# Recognizing a DinB family protein with a minibinder

The surface that the binder covers is mostly helical, with glutamates set among aliphatic side chains, and it borders a loop bearing a pair of phenylalanines. It belongs to a DinB family protein from Cyclobacteriaceae. The binder, 89 residues long, meets it chiefly through its second and fourth helices. All structures and effects on binding described here are computed predictions, not laboratory measurements.

Target sequence: MKIKLFDLLEYNQHANQLTIDLLVENALISPPKANELFSHIINAHHVWNARIHGKRNFFSIWQKHSPEVFEEMNDENYLVSKKILETIELDRIITYKNTSGEQFENSLSDILFHIINHSTYHRGQIMLKMREVNIEVPYTDYIIYKRKNAKT

Starting binder: MEEIEKKVLAKLKKMSKDEVEDAFHDLKFAVIKKMDEGIENIPEEEKKSITARLRAFYKYFGLDLKEIDEKTAAFIEKVKKIKKGLKKQ

Co-folded model of the target and the binder:
Amino acid sequence: MKIKLFDLLEYNQHANQLTIDLLVENALISPPKANELFSHIINAHHVWNARIHGKRNFFSIWQKHSPEVFEEMNDENYLVSKKILETIELDRIITYKNTSGEQFENSLSDILFHIINHSTYHRGQIMLKMREVNIEVPYTDYIIYKRKNAKT
Amino acid sequence: MEEIEKKVLAKLKKMSKDEVEDAFHDLKFAVIKKMDEGIENIPEEEKKSITARLRAFYKYFGLDLKEIDEKTAAFIEKVKKIKKGLKKQ
């Protein structure tokens, strides 16, 4: 389980970086929604990391970021999640509250998987938005990432 | 700015490793918040202070001077390159 989640965190950081490169390279013509969706990806990741540690978050889930901070947020989110996976047992129950103040509990393994799954979902929306304005998009499929790593 | 770096490093050495790592992430996110407001809007004296604080953390973590220079320069230069690339249309 831990080995797969390390691999998935690494994949997620890489796929996000490909998406950042796309957004930065096309910043003048990218739909605003594409930047909003990527801001949501990195905000949600940050908020989940903060919930695991019981800390207040620096950014709200729907806060807009300029593209110039995307790479640093993506890298920092990855490093914090990697440290969490290295130091906390996967079956630990994390207690947190939603924006309505309702309390929930989830295992660390489910939260880490959710971070990756949530990012993948919204990256798909970003790629669709970019294609709608005739921008060529990278392949961010997990299996394609694994093919490149197998060759090295 | 070396004076700020030395004072911060001395303070870090009095803290636990977990406390230092936590403070480092908080600094990084605080800097990200300021960059969202526009790096051109950050006073030069504040940029120097941020750099000195980052260098203190990297020294605490055991990075050599070459690595420290590379990491502190890369952070700021990546932001500048993005804005410069946008203007080169």
């Amino acid at each position: 389980m831990k080995i797969k989640l390390f691999d998935l965190l690494e994949y997620n950081q890489h796929a996000n970086q490909l998406t950042i490169d796309l957004l930065v390279e096309n910043a003048l013509i990218s739909p605003p929604k594409a930047n909003e969706l990527f801001s949501h990806i990195i905000n949600a990741h940050h908020v989940w990391n903060a919930r695991i540690h019981g800390k207040r978050n620096f950014f709200s889930i729907w806060q807009k970021h300029s593209p110039e901070v995307f790479e640093e947020m993506n890298d920092e989110n990855y490093l914090v999640s990697k440290k969490i996976l290295e130091t906390i047992e996967l079956d630990r129950i994390i207690t947190y509250k939603n924006t309505s103040g309702e309390q929930f509990e989830n295992s660390l393994s489910d939260i880490l998987f959710h971070i990756i799954n949530h990012s993948t979902y919204h990256r798909g929306q970003i790629m669709l938005k970019m294609r709608e304005v005739n921008i060529e998009v990278p392949y961010t499929d997990y299996i394609i990432y694994k093919r490149k790593n197998a060759k090295t | 700015m070396e004076e700020i770096e030395k004072k911060v490093l001395a303070k870090l050495k009095k803290m636990s490793k977990d406390e230092v790592e936590d403070a480092f992430h908080d600094l990084k996110f605080a800097v990200i918040k300021k960059m969202d407001e526009g790096i051109e809007n950050i006073p030069e004296e504040e940029k120097k202070s941020i750099t000195a604080r980052l260098r203190a953390f990297y020294k605490y973590f055991g990075l050599d001077l070459k690595e420290i220079d590379e990491k502190t320069a890369a952070f700021i230069e990546k932001v500048k390159k993005i804005k410069k690339g946008l203007k080169k249309q």

Every replacement is made in the binder, and each trial builds on and is compared with the best design so far.

## Trial 1: p.Lys11Glu + p.Phe29Lys + p.Ile32Leu

Lys11, in helix 1, has no lasting target contact. In helix 2, Phe29 lies against target His46, Phe58, Phe59 and Glu76, and Ile32 against target Phe59, Val69, Glu72 and Met73.

Together, the replacements seem to diminish predicted affinity greatly, and they are dropped. No reliable bound arrangement emerges. Putting a charged lysine among aromatic rings is a plausible cause, although its effect is not isolated.

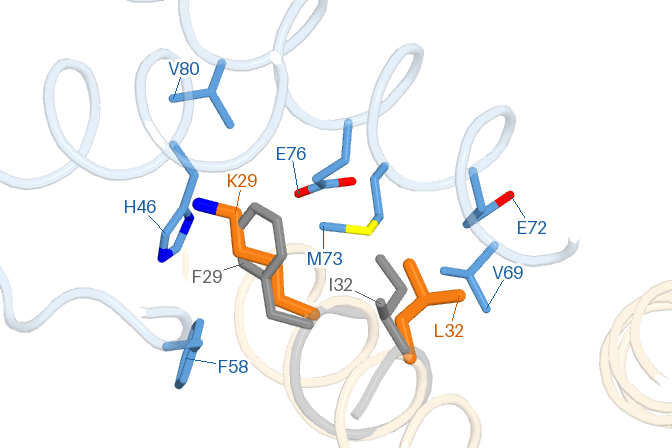
Binder p.Phe29Lys + p.Ile32Leu, with old side chains in gray, new ones in orange and target residues, including His46, Phe58, Val69 and Met73, in blue. Throughout, dashed lines are the polar contacts of just the one model drawn; the text goes by what most predictions agree on, which may be fewer bonds.

## Trial 2: p.Lys28Asn + p.Lys78Tyr + p.Ile82Asn

Lys28, in helix 2, forms salt bridges with target Glu72 and Glu76. In helix 4, Lys78 pairs with target Glu71, and Ile82 rests on target Val24 and Glu68.

With these replacements, the binder is predicted to bind far less strongly, so the starting design stays. The variant cannot be placed with confidence. Losing two positive charges and a hydrophobic side chain probably spoils the match to this acidic, partly nonpolar surface.

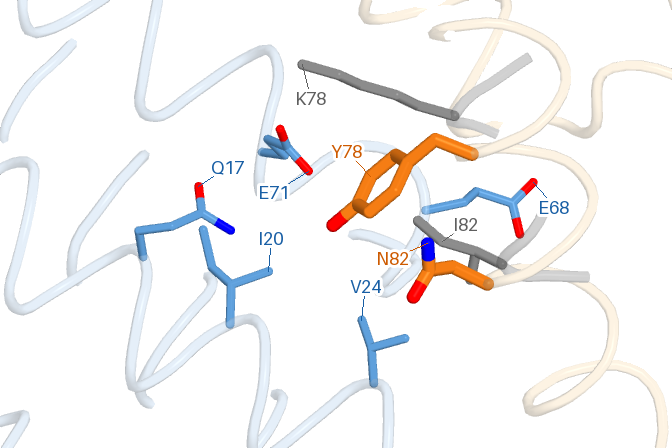
Binder p.Lys78Tyr + p.Ile82Asn, overlaid on the earlier pose, near target Val24, Glu68 and Glu71.

## Trial 3: p.Glu21Trp

Glu21, early in helix 2, forms a salt bridge with target Lys83.

The expectation is that p.Glu21Trp strengthens binding, and it is carried forward. Trp21 lies against the same lysine, while binder Gln89 gains a hydrogen bond to the backbone of target Ala27. Lysine has a long hydrocarbon stem, and covering it with an indole ring may be worth more than an exposed ion pair.

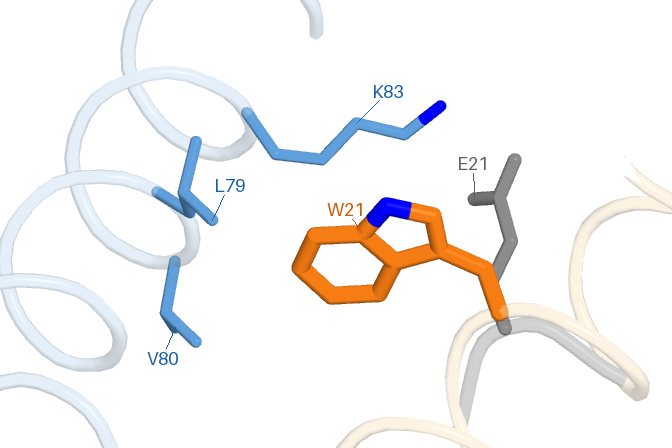
Binder p.Glu21Trp beside target Leu79, Val80 and Lys83.

## Trial 4: p.Trp21Asp

Aspartate replaces the tryptophan resting on target Lys83.

The result is a looser predicted binder than the best design so far, so Trp21 stays. Asp21 restores a salt bridge to the lysine, but binder His25, Met35 and Ile82 lose contact with target Leu79, Val69 and Pro67, respectively. Both acids fare worse than tryptophan, suggesting that broad packing matters more here than opposite charge.

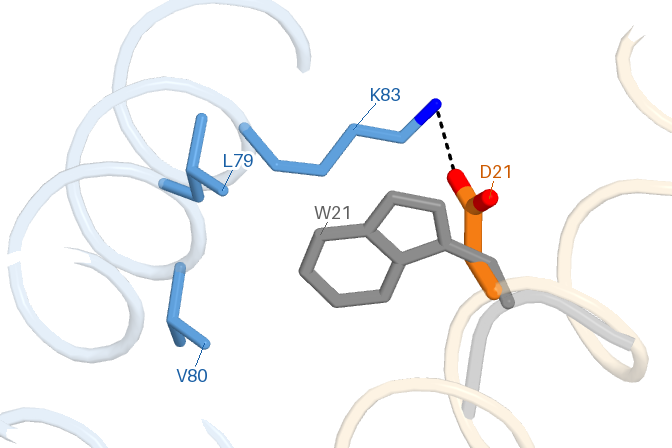
Binder p.Trp21Asp beside target Leu79, Val80 and Lys83.

## Trial 5: p.Ala30Leu

Ala30, in helix 2, only grazes target Phe58.

The replacement seems to leave predicted affinity about intact and is not kept. Leucine also merely brushes the ring. Binder Trp21 gains contact with target Leu79, while binder Ile82 and Gln89 lose some of theirs. This position probably lies too near the rim for extra bulk to help.

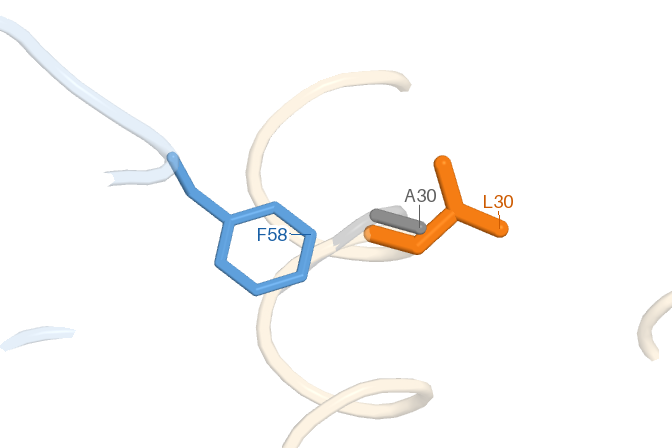
Binder p.Ala30Leu beside target Phe58.

## Trial 6: p.Asp26Glu

Asp26, in helix 2, sits against target Phe58.

If it becomes glutamate, the binder is expected to bind about as strongly, and Asp26 stays. The longer acid keeps the ring contact and forms a salt bridge with target Arg56, while binder Gln89 stops packing against target Leu28. The new ion pair may only repay the cost of shedding water and ordering flexible side chains.

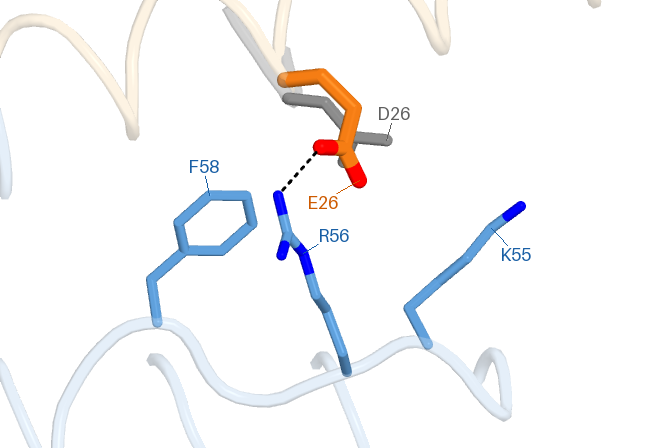
Binder p.Asp26Glu near target Lys55, Arg56 and Phe58.

## Trial 7: p.Gly85Ala

Gly85, late in helix 4, skims target Ala27 and Leu28.

The prediction is that p.Gly85Ala leaves binding essentially unchanged, and it is not retained. Alanine makes the same marginal contacts. It generally suits a helix better than glycine, but its methyl group apparently adds little here.

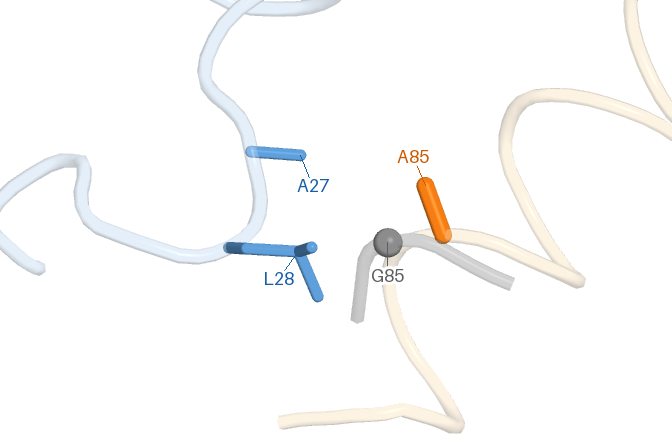
Binder p.Gly85Ala near target Ala27 and Leu28.

## Trial 8: p.His25Arg + p.Val79Arg + p.Gln89Ile

His25, in helix 2, hydrogen-bonds to target Glu76 and touches target Leu79 and Val80. Val79, in helix 4, grazes target Glu68. The binder's terminal Gln89 rests on target Ala27 and Leu28, hydrogen-bonding to the former's backbone.

This combination gives a much looser predicted binder than the best design so far and is discarded. Arg79 pairs with target Glu68, but Arg25 and Ile89 scarcely reach the surface. Binder Lys28 and Lys83 lose their salt bridges to target Glu72 and Glu68, respectively. The new pair probably cannot offset these losses, for which no single replacement can be blamed.

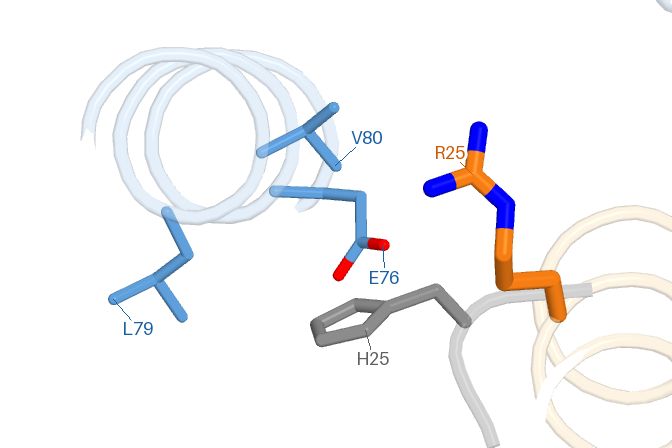
Binder p.His25Arg near target Glu76, Leu79 and Val80.

## Trial 9: p.Lys83Leu

The binder's own Lys83, in helix 4, forms a salt bridge with target Glu68.

Leucine here seems to diminish predicted affinity, so lysine stays. Leu83 finds no steady partner, and the binder shifts. Its Trp21 and Ala30 gain packing, but its Lys78 parts from target Glu71 and its Ile82 from target Val24 and Pro67. The charge may help position helix 4.

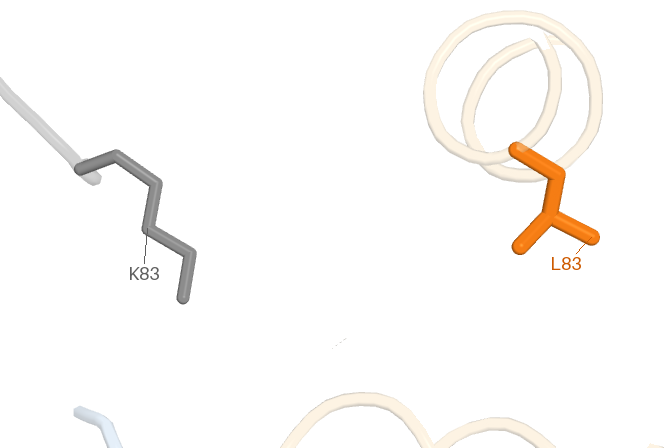
Binder p.Lys83Leu, with the old binder overlaid on the new pose and no target residue near enough to draw.

## Trial 10: p.His25Arg

Arginine again replaces His25, the neighbour of target Glu76, Leu79 and Val80, this time as the only change.

So altered, the binder is predicted to bind more strongly, and Arg25 is carried forward with Trp21. It lies along target Glu76 and Val80 and forms a salt bridge with the glutamate, while Trp21 gains contact with target Leu79. A dependable positive charge probably suits this acid better than a mostly neutral histidine. The loss in trial 8 therefore appears to involve one or both accompanying replacements.

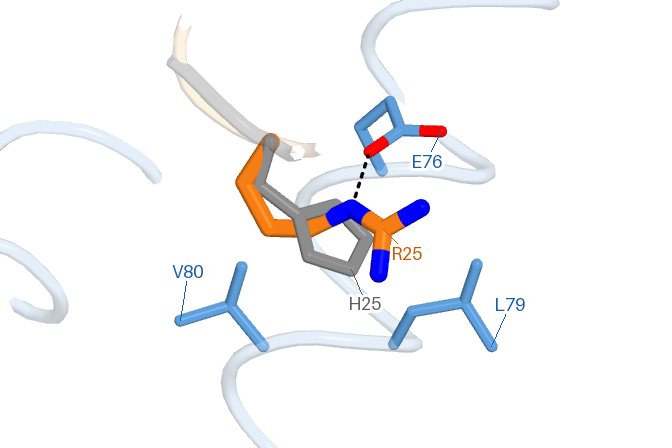
Binder p.His25Arg beside target Glu76, Leu79 and Val80.

## Trial 11: p.Lys33Arg

Lys33, in helix 2, leans on target Phe59.

The expectation is that p.Lys33Arg weakens binding sharply, and it is dropped. Arg33 keeps that contact and hydrogen-bonds to the backbone of target Phe58, but it approaches target Arg56, while binder Arg25 nears target Lys55. Binder Trp21 loses target Leu79 and Val80, and binder Asp18 loses its salt bridge to target Lys83. The larger head group may unsettle helix 2, with repulsion between like charges perhaps contributing.

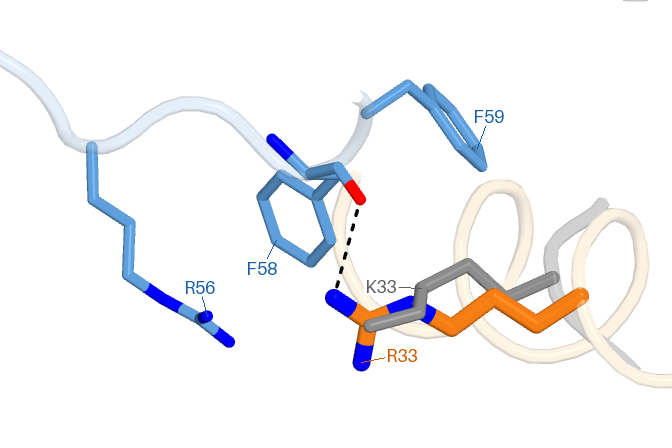
Binder p.Lys33Arg near target Arg56, Phe58 and Phe59.

## Trial 12: p.Gln89Trp

At the binder's tail, Gln89 now hydrogen-bonds to the backbone of target Ala27 and Leu28.

The tryptophan variant is modelled as a far looser binder than the best design so far and is set aside. Trp89 only brushes target Leu28, and binder Arg25 loses its packing against target Glu76. A slender amide may suit this backbone better than bulky tryptophan or isoleucine, but the contacts do not fully explain so large a loss.

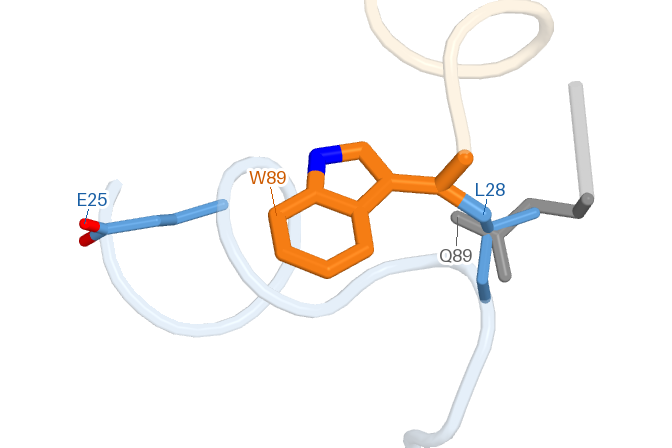
Binder p.Gln89Trp near target Glu25 and Leu28, with the old binder overlaid on the new pose.

## Trial 13: p.Phe24Tyr + p.Lys33Arg + p.Asp36Ser

All three sites lie in helix 2. Phe24 has no stable target contact, and Lys33 touches target Phe59. Asp36 sits against target His65 and Val69, hydrogen-bonding to that histidine and to the backbone of target Ser66.

The set seems to diminish predicted affinity severely and is not kept. Tyr24 hydrogen-bonds to target Glu76, while binder Arg25 loses both its packing and its salt bridge there. Arg33 again bonds to the backbone of target Phe58, and Ser36 still reaches target His65 and Val69. Arg33 is a suspect, given its effect alone, though Tyr24 might also compete with Arg25.

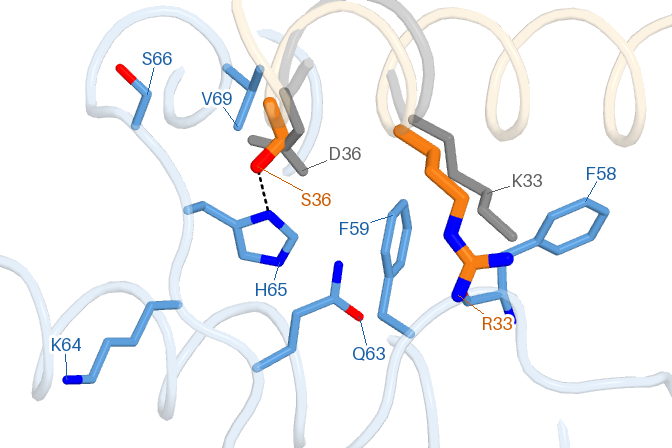
Binder p.Lys33Arg + p.Asp36Ser near target Phe58, Phe59, His65, Ser66 and Val69.

## Trial 14: p.Trp21Glu + p.Lys28Ala + p.Asp36Ser

Along helix 2, Trp21 covers target Leu79, Val80 and Lys83. Binder Lys28 bridges target Glu72 and Glu76, and binder Asp36 meets target His65, Ser66 and Val69.

If all three are replaced, the binder is expected to bind much less strongly, so the best design so far stands. No dependable pose is found. Removing both aromatic packing and central salt bridges is the likely cause, though the contributions cannot be separated.

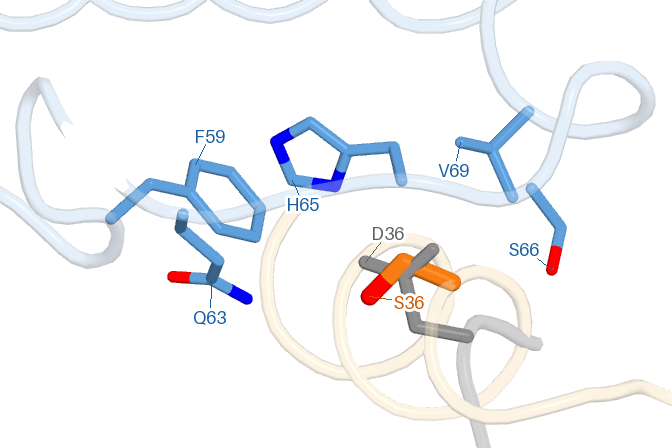
Binder p.Asp36Ser near target Phe59, His65, Ser66 and Val69.

## Trial 15: p.Lys78Tyr

Lys78, in helix 4, lies against target Val24 and pairs with target Glu71.

The prediction is that p.Lys78Tyr weakens binding greatly, and lysine stays. The variant has no convincing placement on the target. Lysine offers a flexible nonpolar stem and a charged tip, a combination that a rigid, neutral ring presumably cannot mimic. This replacement alone could account for trial 2, without clearing the others made there.

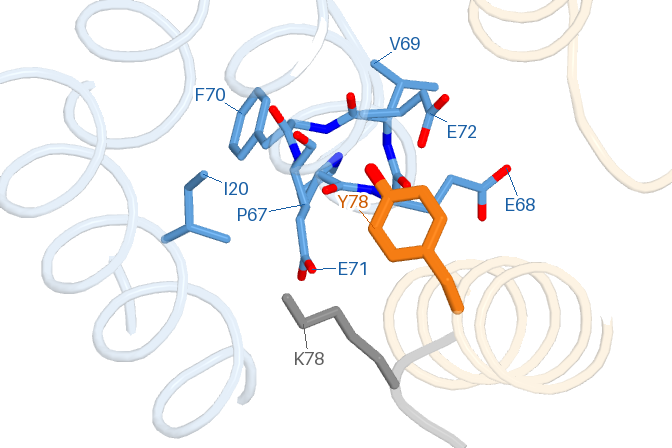
Binder p.Lys78Tyr, overlaid on the earlier pose, near target Ile20, Pro67, Glu68 and Glu71.

## Trial 16: p.Ser16Asn + p.Asp36Ser + p.Phe75Asn

Ser16, in a loop, makes no sustained target contact. Asp36, in helix 2, engages target His65, Ser66 and Val69, while Phe75, in helix 4, now just grazes target Glu68.

The resulting binder is predicted to be tighter than the best design so far, and all three replacements are kept. Asn16 still lacks a steady partner, Asn75 remains marginal, and Ser36 retains only the hydrogen bond to target His65. Binder Ile82 loses target Val24, and binder Gln89 its bond to target Ala27. These contacts do not explain the gain. Shedding a negative charge near an acidic surface might help, but no replacement can be credited alone.

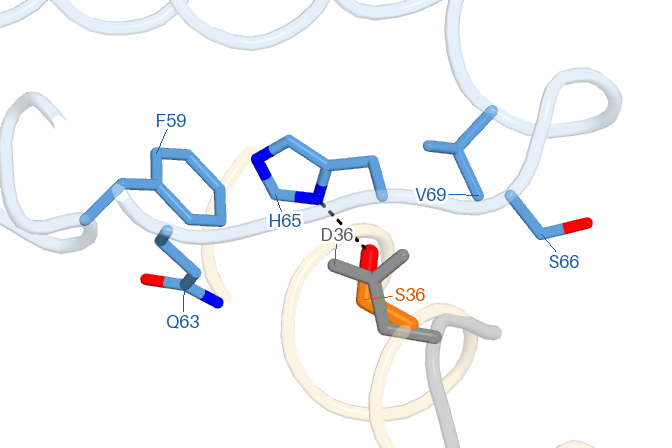
Binder p.Asp36Ser beside target Phe59, His65, Ser66 and Val69.

## The resulting design

The best design overall comes from trial 16 and carries p.Ser16Asn + p.Glu21Trp + p.His25Arg + p.Asp36Ser + p.Phe75Asn. Its complex is modelled with confidence, and it is predicted to bind far more strongly than the starting design.

Final binder: MEEIEKKVLAKLKKMNKDEVWDAFRDLKFAVIKKMSEGIENIPEEEKKSITARLRAFYKYFGLDLKEIDEKTAANIEKVKKIKKGLKKQ

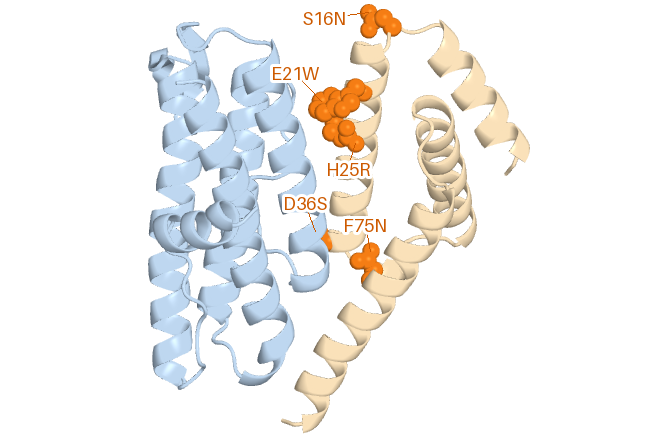
The whole final complex, with the target in pale blue, the binder in pale orange and side chains that differ from the start as orange spheres.

## What this target wants from a binder

The predictions favor a helix 2 that combines nonpolar packing with well-placed charge. Binder Phe29 and Ile32 cover the patch around target Phe58, Phe59, Val69 and Met73, although neither is varied alone. At binder position 21, a large aromatic ring over target Leu79, Val80 and Lys83 is preferred to an acid. Long basic side chains, binder Arg25 and Lys28, meet target Glu76, with the lysine also reaching target Glu72. A small polar residue at binder position 36 suffices to hydrogen-bond to target His65.

On helix 4, the predictions favor Lys78 facing target Glu71, with binder Ile82 packed against target Pro67 and Glu68. They also favor keeping binder Lys83 and Gln89, even though neither holds a steady contact in the final model.

Extra length or bulk at binder positions 26, 30 and 85 brings no predicted benefit. The choices to avoid are an acid at 21, arginine at 33, tyrosine at 78, leucine at 83, tryptophan at 89 and, less certainly, a charge at 29. A new salt bridge or hydrogen bond is a poor guide by itself and should be weighed against the contacts it displaces.